# A helical minibinder against a LuxR family regulator

The target is a LuxR family transcriptional regulator, a member of a group of bacterial DNA-binding proteins that control gene expression.

Target sequence: MEKTNTIAIVFDDHLLFADSFSALIERLDLFSAVHTLHDKKELTQFLIKHSKTRICLFLDYYLKNENGLALINEVRRLSRQTSIIVMSSTISPTTVTNILDYKPHGFISKSSGFDTILQCLTTIAQGNPYICPIISEIAEHTERIKKMPFTARELEILQYFAQGLSIAHTAEKAHLSKHTIVAHRRKMMSKVNVNSITELLLYARDQELI

Starting binder, 77 residues: SEELRRLLELSRLFQRYLRKAEVAGRKTGGKPKGIEEAWSKELEKFKRTARKNGFDEEDIKNMEKLILYHYEDDRSQ

Predicted structure:
């Protein structure tokens, strides 16, 4: 890894993390300077002052007094030379989806090891976004569910059929009439363009829905 | 560089002990005091091992501090 003329900024109001992370980042010897900032006004003034400088911003998503996503937009407006690496202590599907919609240059867990941090920096330097593996898996799973054509109720019924339950037993389990179960099955088959329950179950297994 | 290589080695060691602490914490059934005790025990093992292997003391301290952010939300400091 080669030293650059890039400034690193650690923006996090968790002081113990921010100071220790900054000290360790300095030990990497990859940046011309490392700054720890805790205040949006300080960050904004820094970006304006150094608008022609390449900056790598390590941004904590969970800030006490700021909306982390709104801050991403502000940073972009103030500096086209800044790479934004979002750090998060939690990686729920909702959080992951919200952050990814803002298309940060990097997205890593705050518990990440320094091998991950180096891989993130290398990937960004090559012109590609970096999403650490755990976050990437959550994003892929969420996207599969989002693309799935079935409602939550349809998926429940599909799972009963996958267990081998008859229409009658599925109706009992779902607290629905047999007529309603047949209608749901027909609708699911139509949605994925198959002509049998066997084909429907094969589709579902192939898409990892069951 | 040699310093970068050593820092990466320390980071890998730290990650091993974090995983051990996580596993040990799950075995307590999620009880807060048992989780804290499991993490403290594994972090002491980390520090002891890192010192024995000649890692820089300040790097060891900073590595440990990275996970202490979980306690900053109490803001009793």

The site on the target comprised a helix bearing Leu16, Phe17, Ser20, Leu24, Arg27 and Leu28, a second bearing Phe114, Asp115 and Leu118, and nearby loops containing His14, Ser89 and Lys110 through Gly113. The binder lay against it with helices 1 and 3.

All structures and binding effects here came from computation, with nothing measured in a laboratory. Each variant carried two mutations in the binder and was compared with the working design, the best one up to that point.

## Helix 3 against the target's Leu16 to Arg27 helix

The first variant combined Asp59→Glu and Met63→Glu. Asp59 had formed a salt bridge with target Arg27, while Met63 had rested on target Leu24 and Phe114. Predicted affinity fell sharply, and the complex could not be modelled with confidence. A charge placed against two hydrophobic side chains was a plausible cause, since it would give up water without gaining a partner, though the longer acid at 59 may have contributed.

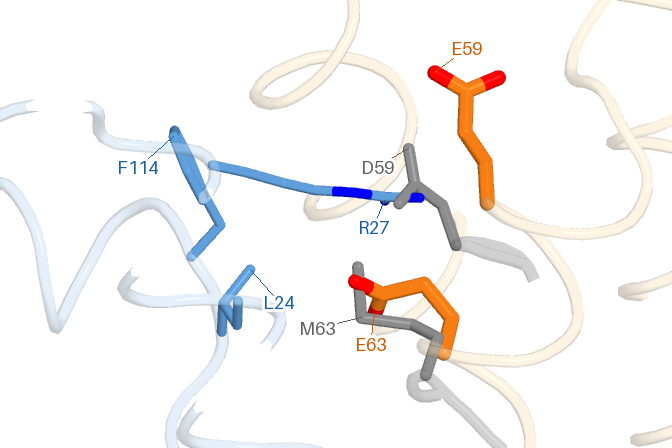
Asp59→Glu and Met63→Glu near target Leu24, Arg27 and Phe114, with old side chains in gray, new ones in orange and target residues in blue. The close-ups each come from a single predicted structure, whose polar contacts are dashed; the text goes by what most predictions agree on, which may be fewer bonds.

Asp59→Ala removed the acid that paired with target Arg27, and came with Arg75→Lys at a position without steady target contact. This variant was predicted to bind much more weakly. Ala59 only grazed target Leu24 and Arg27, and Lys75 stayed clear of the target. Binder Asp56 took up a salt bridge with Arg27, but apparently could not make up for the original pairing.

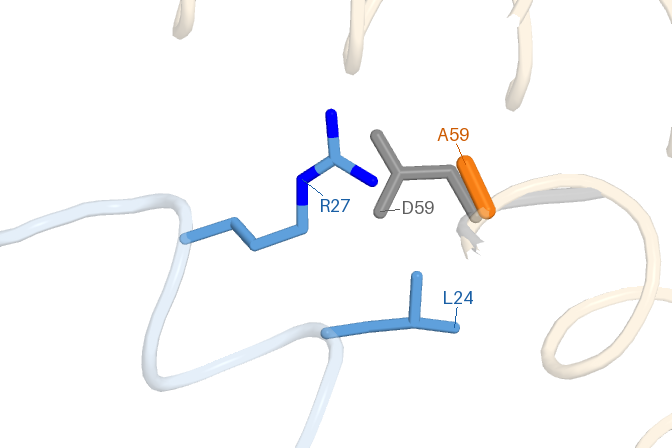
Asp59→Ala beside target Leu24 and Arg27.

Lys65→Glu and Leu66→Ser altered two neighbors. Lys65 had lain along target Leu16 and Ser20, and Leu66 had nestled among target Phe17, Ser20, Phe21 and Leu24. Predicted affinity decreased greatly, leaving no reliable pose. A small, polar serine would probably leave that greasy hollow unfilled, although the charge reversal at 65 could also have mattered.

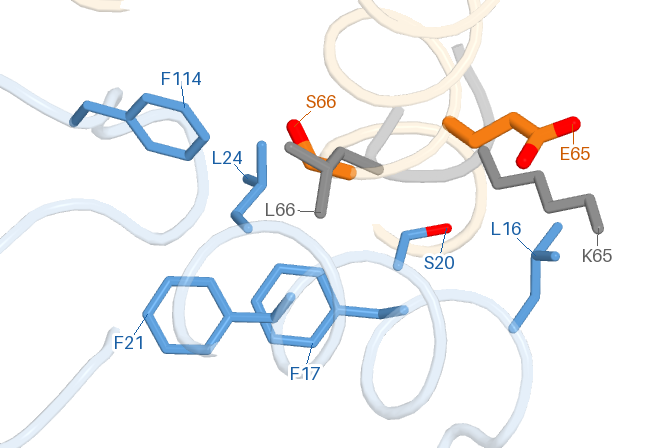
Lys65→Glu and Leu66→Ser with target Leu16, Phe17, Ser20, Phe21, Leu24 and Phe114.

## Helix 1 and the surface around target Leu28 and Phe114

Leu7→Glu replaced a side chain lying against target Arg27 and Leu28, while Leu68→Ile reshaped one touching target Leu16. The pair was predicted to weaken binding severely, and the binder's placement became uncertain. Glutamate might seem a natural partner for Arg27, but position 7 also faced a leucine and probably needed nonpolar surface. Isoleucine's poorer fit in helices may have added to the cost.

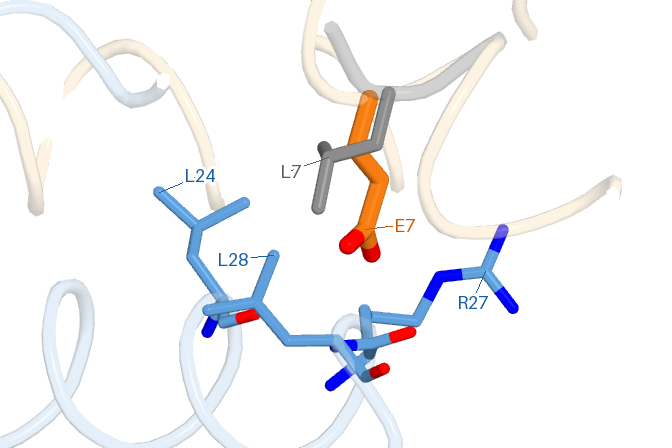
Leu7→Glu near target Leu24, Arg27 and Leu28, with the variant laid onto the earlier design's pose.

Ser11→Phe and Asp73→Tyr introduced two rings. Ser11 had touched target Phe114 and hydrogen-bonded to its backbone, whereas Asp73 had no lasting contact. Predicted affinity fell a long way.

Phe11 reached target Leu24, Gly113 and Phe114, and Tyr73 packed against target Ser89 and Thr90, hydrogen-bonding to the latter. Despite these and other gains, the serine's hydrogen bond disappeared, and binder Leu4, Met63 and Leu66 lost touch with target Leu28, Phe114 and Phe21, respectively. The added bulk may have shifted the binder off its seat, so new contacts alone were a poor guide.

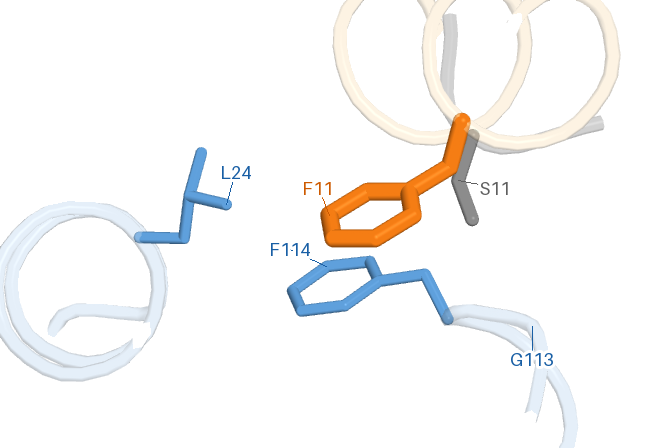
Ser11→Phe with target Leu24, Gly113 and Phe114.

Leu7→Phe enlarged the residue resting on target Arg27 and Leu28. It came with Lys27→Ala, at a binder position that made no steady contact. Predicted affinity increased, and this variant became the working design.

Phe7 kept both partners and added target Leu24 and Phe114, while Ala27 remained outside the interface. Binder Tyr69 gained contact with target Leu16, and Tyr69 and His70 hydrogen-bonded to target Lys110, although Met63 and Leu66 slipped from target Phe114 and Phe21, respectively. A flat ring spanning both target helices was the likeliest benefit, but it was never tested apart from the alanine.

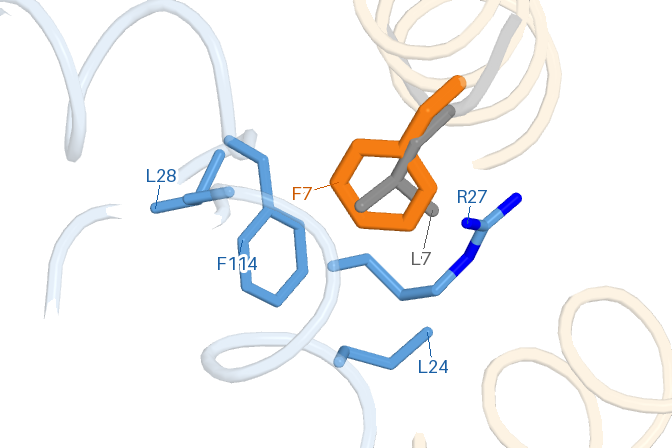
Leu7→Phe among target Leu24, Arg27, Leu28 and Phe114.

Phe14→Ala shortened a binder residue with no regular target partner, and Asp56→Thr changed a loop residue that just brushed target Arg27. The variant was predicted to bind more weakly. Neither new residue held a target contact, and the small gains and losses along helix 3 offered no clear explanation. Phe14 may have supported the binder's own fold, or Asp56 may have supplied useful negative charge near Arg27.

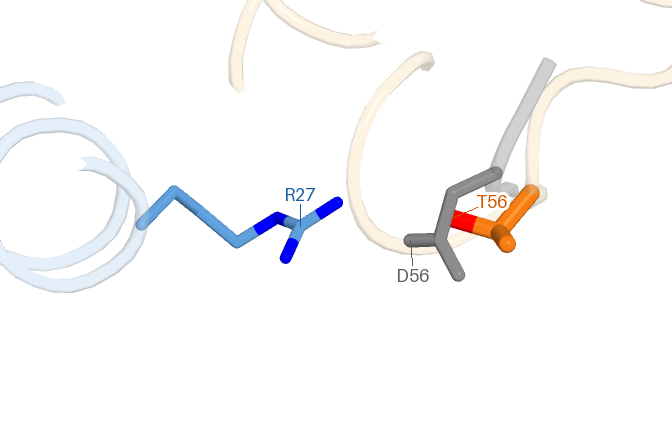
Asp56→Thr near target Arg27.

Phe7→Tyr added a hydroxyl to the ring lying among target Leu24, Arg27, Leu28 and Phe114. Alongside it, Gln15→Phe replaced an amide that hydrogen-bonded to the backbone of target Ser111 and Gly113. Predicted affinity decreased steeply, with no dependable model of the complex. Either mutation could have been responsible, one by burying a polar group and the other by removing hydrogen bonds.

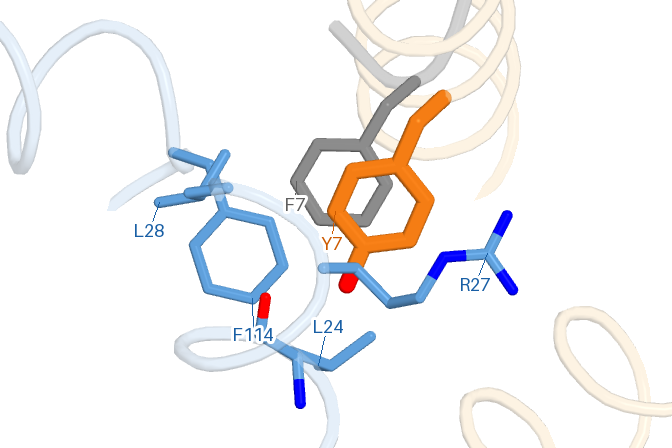
Phe7→Tyr with target Leu24, Arg27, Leu28 and Phe114.

## The Phe17 hollow and Ser111 loop of the target

Lys65→Gln removed the charge from a side chain lying on target Leu16 and Ser20. Its companion, Leu66→Thr, shortened the residue then touching target Phe17, Ser20, Leu24 and Phe114. Together they were predicted to weaken binding greatly, and no convincing pose emerged. Threonine is polar and branches close to the backbone, so it probably could not reach into the hollow as leucine had.

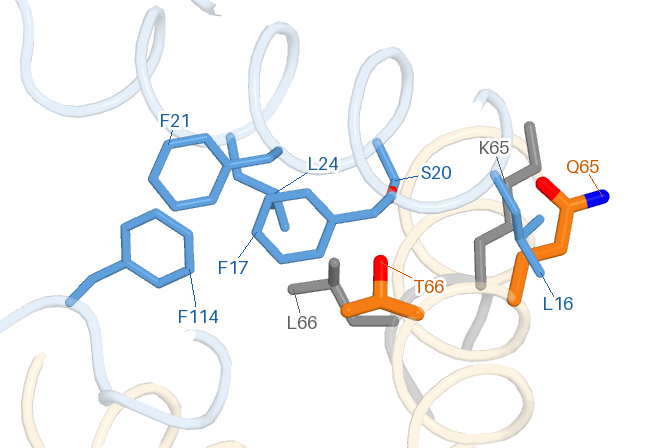
Lys65→Gln and Leu66→Thr, laid onto the earlier design's pose, near target Leu16, Phe17, Ser20, Leu24 and Phe114.

Gln15→Leu and Leu18→Asn swapped polar and nonpolar character on helix 1. Gln15 had bonded to the backbone of target Ser111 and Gly113, and Leu18 had lightly touched Ser111. Predicted affinity fell heavily, and the docking was again uncertain. Like phenylalanine, a leucine side chain cannot hydrogen-bond, which suggested that this loop needed a polar partner at 15. Asparagine at 18 may also have destabilized the helix.

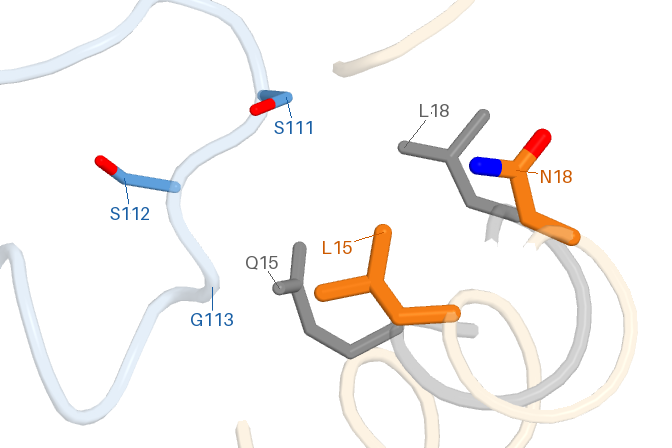
Gln15→Leu and Leu18→Asn, laid onto the earlier design's pose, beside target Ser111, Ser112 and Gly113.

## Around target Leu24 and Arg27, and the binder's second helix

Glu3→Arg reversed the charge of a residue that, in the working design, scarcely reached target Arg27. It was paired with Met63→Phe, where methionine touched only target Leu24. Predicted affinity rose, and both mutations were carried forward into a new working design.

Phe63 contacted target Phe114 as well as Leu24, and binder Leu4 settled against target Leu118. Arg3 hydrogen-bonded to the backbone of target Arg27, despite bringing two positive charges close together. Fuller hydrophobic packing and the new bond were both plausible contributors, and their shares could not be separated.

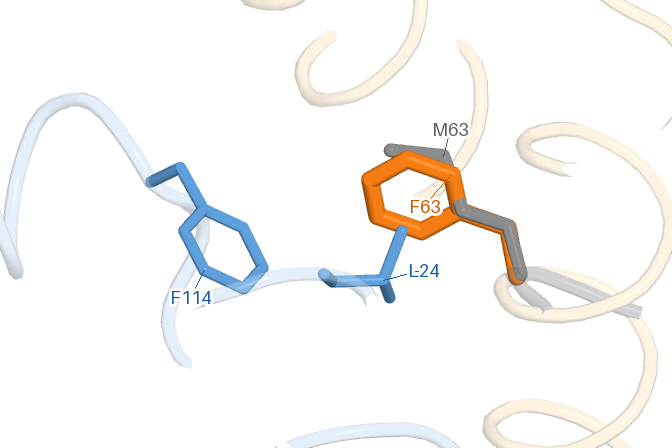
Met63→Phe against target Leu24 and Phe114.

Asn53→Lys in helix 2 and Asp74→Ala in helix 3 changed residues without steady target partners. Predicted affinity was essentially unchanged, so the working design stayed as it was. Neither replacement engaged the target, which probably explained why the shift in charge was tolerated.

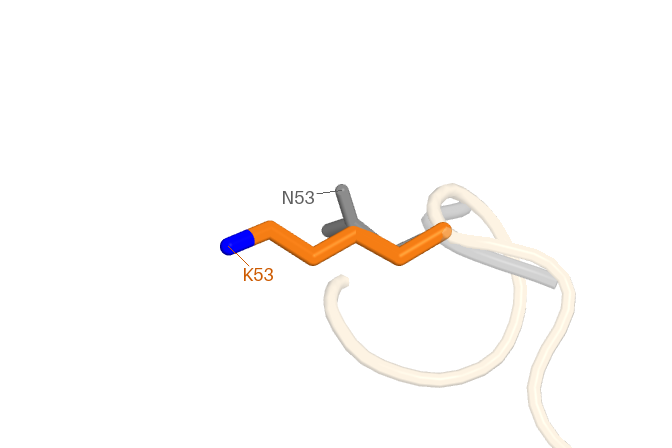
Asn53→Lys, with no target residue close enough to be drawn.

Arg3→Tyr replaced the residue bonded to the backbone of target Arg27, and Asn62→Ile replaced one lying on target Ser20 and Leu24. The result was predicted to bind more weakly.

Tyr3 packed against Arg27 and hydrogen-bonded to it, while Ile62 left Ser20 and touched target Ala23, Leu24 and Arg27. Binder Leu4 moved from target Leu118 to Phe114, Leu8 also lost Leu118, and Phe7 lost target Leu28. Loosened packing along helix 1 may have outweighed the local gains.

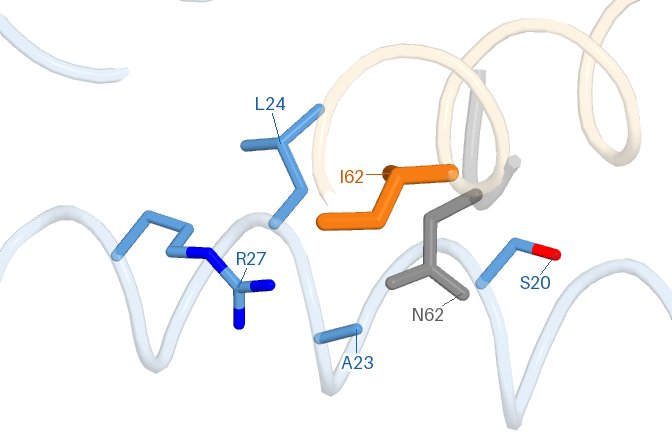
Asn62→Ile with target Ser20, Ala23, Leu24 and Arg27.

## The far end of helix 3

Lys65→Met was tried with Leu66→Thr. The lysine had contacted target Leu16 and Ser20, and the leucine target Phe17, Ser20 and Leu24. Predicted affinity decreased drastically, and no pose could be trusted. Three different replacements at 65 had now fared alike when accompanied by a small polar residue at 66. This pointed toward the loss of leucine, though every such variant had also lost the lysine.

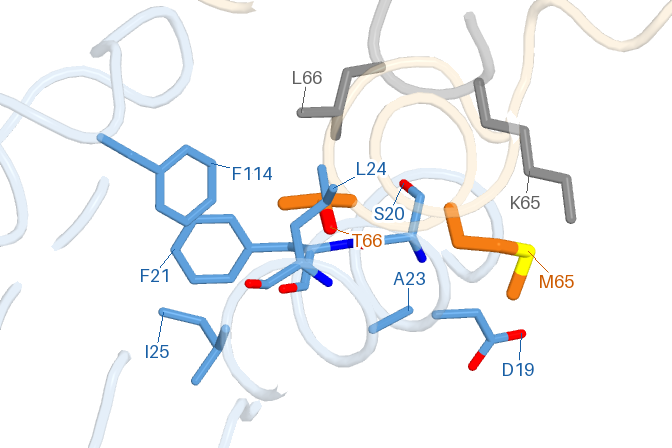
Lys65→Met and Leu66→Thr, laid onto the earlier design's pose, near target Ser20, Phe21, Leu24 and Phe114.

Leu66→Tyr offered a larger side chain to target Phe17, Ser20 and Leu24, while Asp73→Glu lengthened a residue that skimmed target Ser89. This combination was predicted to bind far more weakly, with the binder's position left in doubt. Lys65 was intact this time, strengthening the inference that position 66 needed leucine's size and nonpolar character. Tyrosine was probably too bulky or too polar.

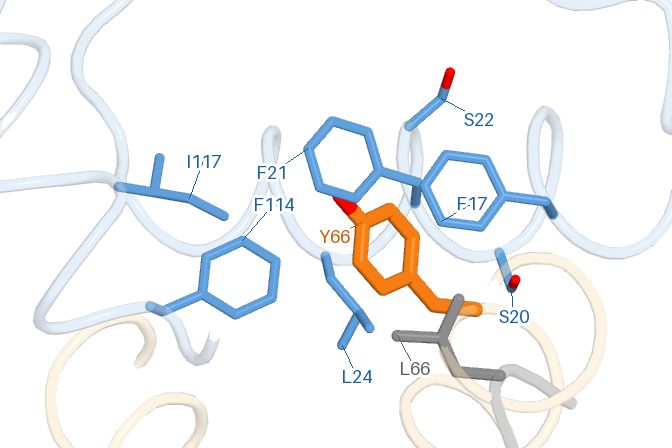
Leu66→Tyr, laid onto the earlier design's pose, among target Phe17, Ser20, Phe21, Leu24 and Phe114.

Tyr69→Ser removed a ring that touched target His14, Leu16, Phe17 and Lys110 and hydrogen-bonded to that lysine. Asp73→Ser changed the residue at the fringe of target Ser89. Predicted affinity fell substantially.

Ser69 retained only Leu16 and Phe17, and Ser73 had no steady partner. Binder Asn62 and Lys65 both lost target Ser20, although Asp56 gained a salt bridge with target Arg27. The tyrosine had likely anchored this end of the helix through both its ring and its hydroxyl.

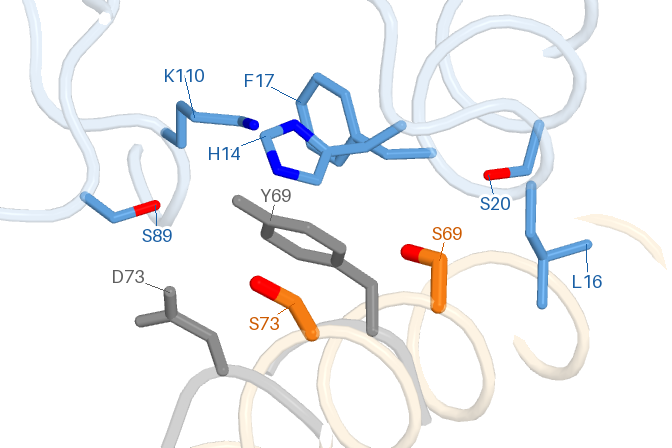
Tyr69→Ser and Asp73→Ser near target His14, Leu16, Phe17, Ser89 and Lys110.

## The two ends of helix 1's contact face

Arg3→Ile and Leu18→Ile replaced, respectively, the residue bonded to the backbone of target Arg27 and one resting on target Ser111. They were predicted to weaken binding. Ile3 made only glancing contact with Arg27, and Ile18 no longer held the target. Isoleucine probably lacked the reach at both positions, and its side chain could not replace arginine's hydrogen bond.

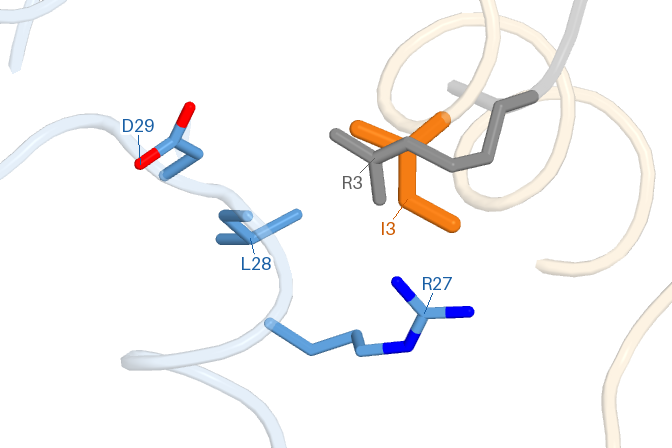
Arg3→Ile near target Arg27, Leu28 and Asp29.

## What the target wants from a binder

The best design carried Glu3→Arg, Leu7→Phe, Lys27→Ala and Met63→Phe. It was predicted to bind much more tightly than the starting binder, and its interface was modelled with confidence.

Final sequence: SERLRRFLELSRLFQRYLRKAEVAGRATGGKPKGIEEAWSKELEKFKRTARKNGFDEEDIKNFEKLILYHYEDDRSQ

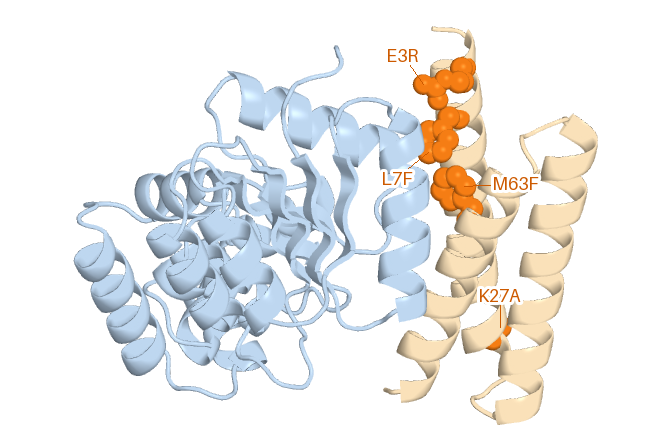
The final complex, with the target in pale blue, the binder in pale orange and side chains that differ from the start as orange spheres.

The predictions favored a hydrophobic center, with binder Phe7 and Phe63 both lying on target Leu24 and Phe114. They favored leucine at 66 against target Phe17 and Leu24, and tyrosine at 69 reaching from target His14 to Lys110. Binder Leu4 and Leu8 covered target Leu118, and Arg12 paired with target Asp115, but these three were never varied.

Around that center, the predictions favored well-placed polar groups: binder Asp59 paired with target Arg27, and Arg3, Ser11 and Gln15 bonded to the target backbone. They also supported keeping binder Asn62 and Lys65 beside target Ser20.

They disfavored acids at binder positions 7 and 63, a bulky ring at 11, nonpolar residues at 15, small polar residues or tyrosine at 66, and shortening at 59 or 69. Because all mutations came in pairs, each preference remained an inference, best supported at position 66, where several variants agreed.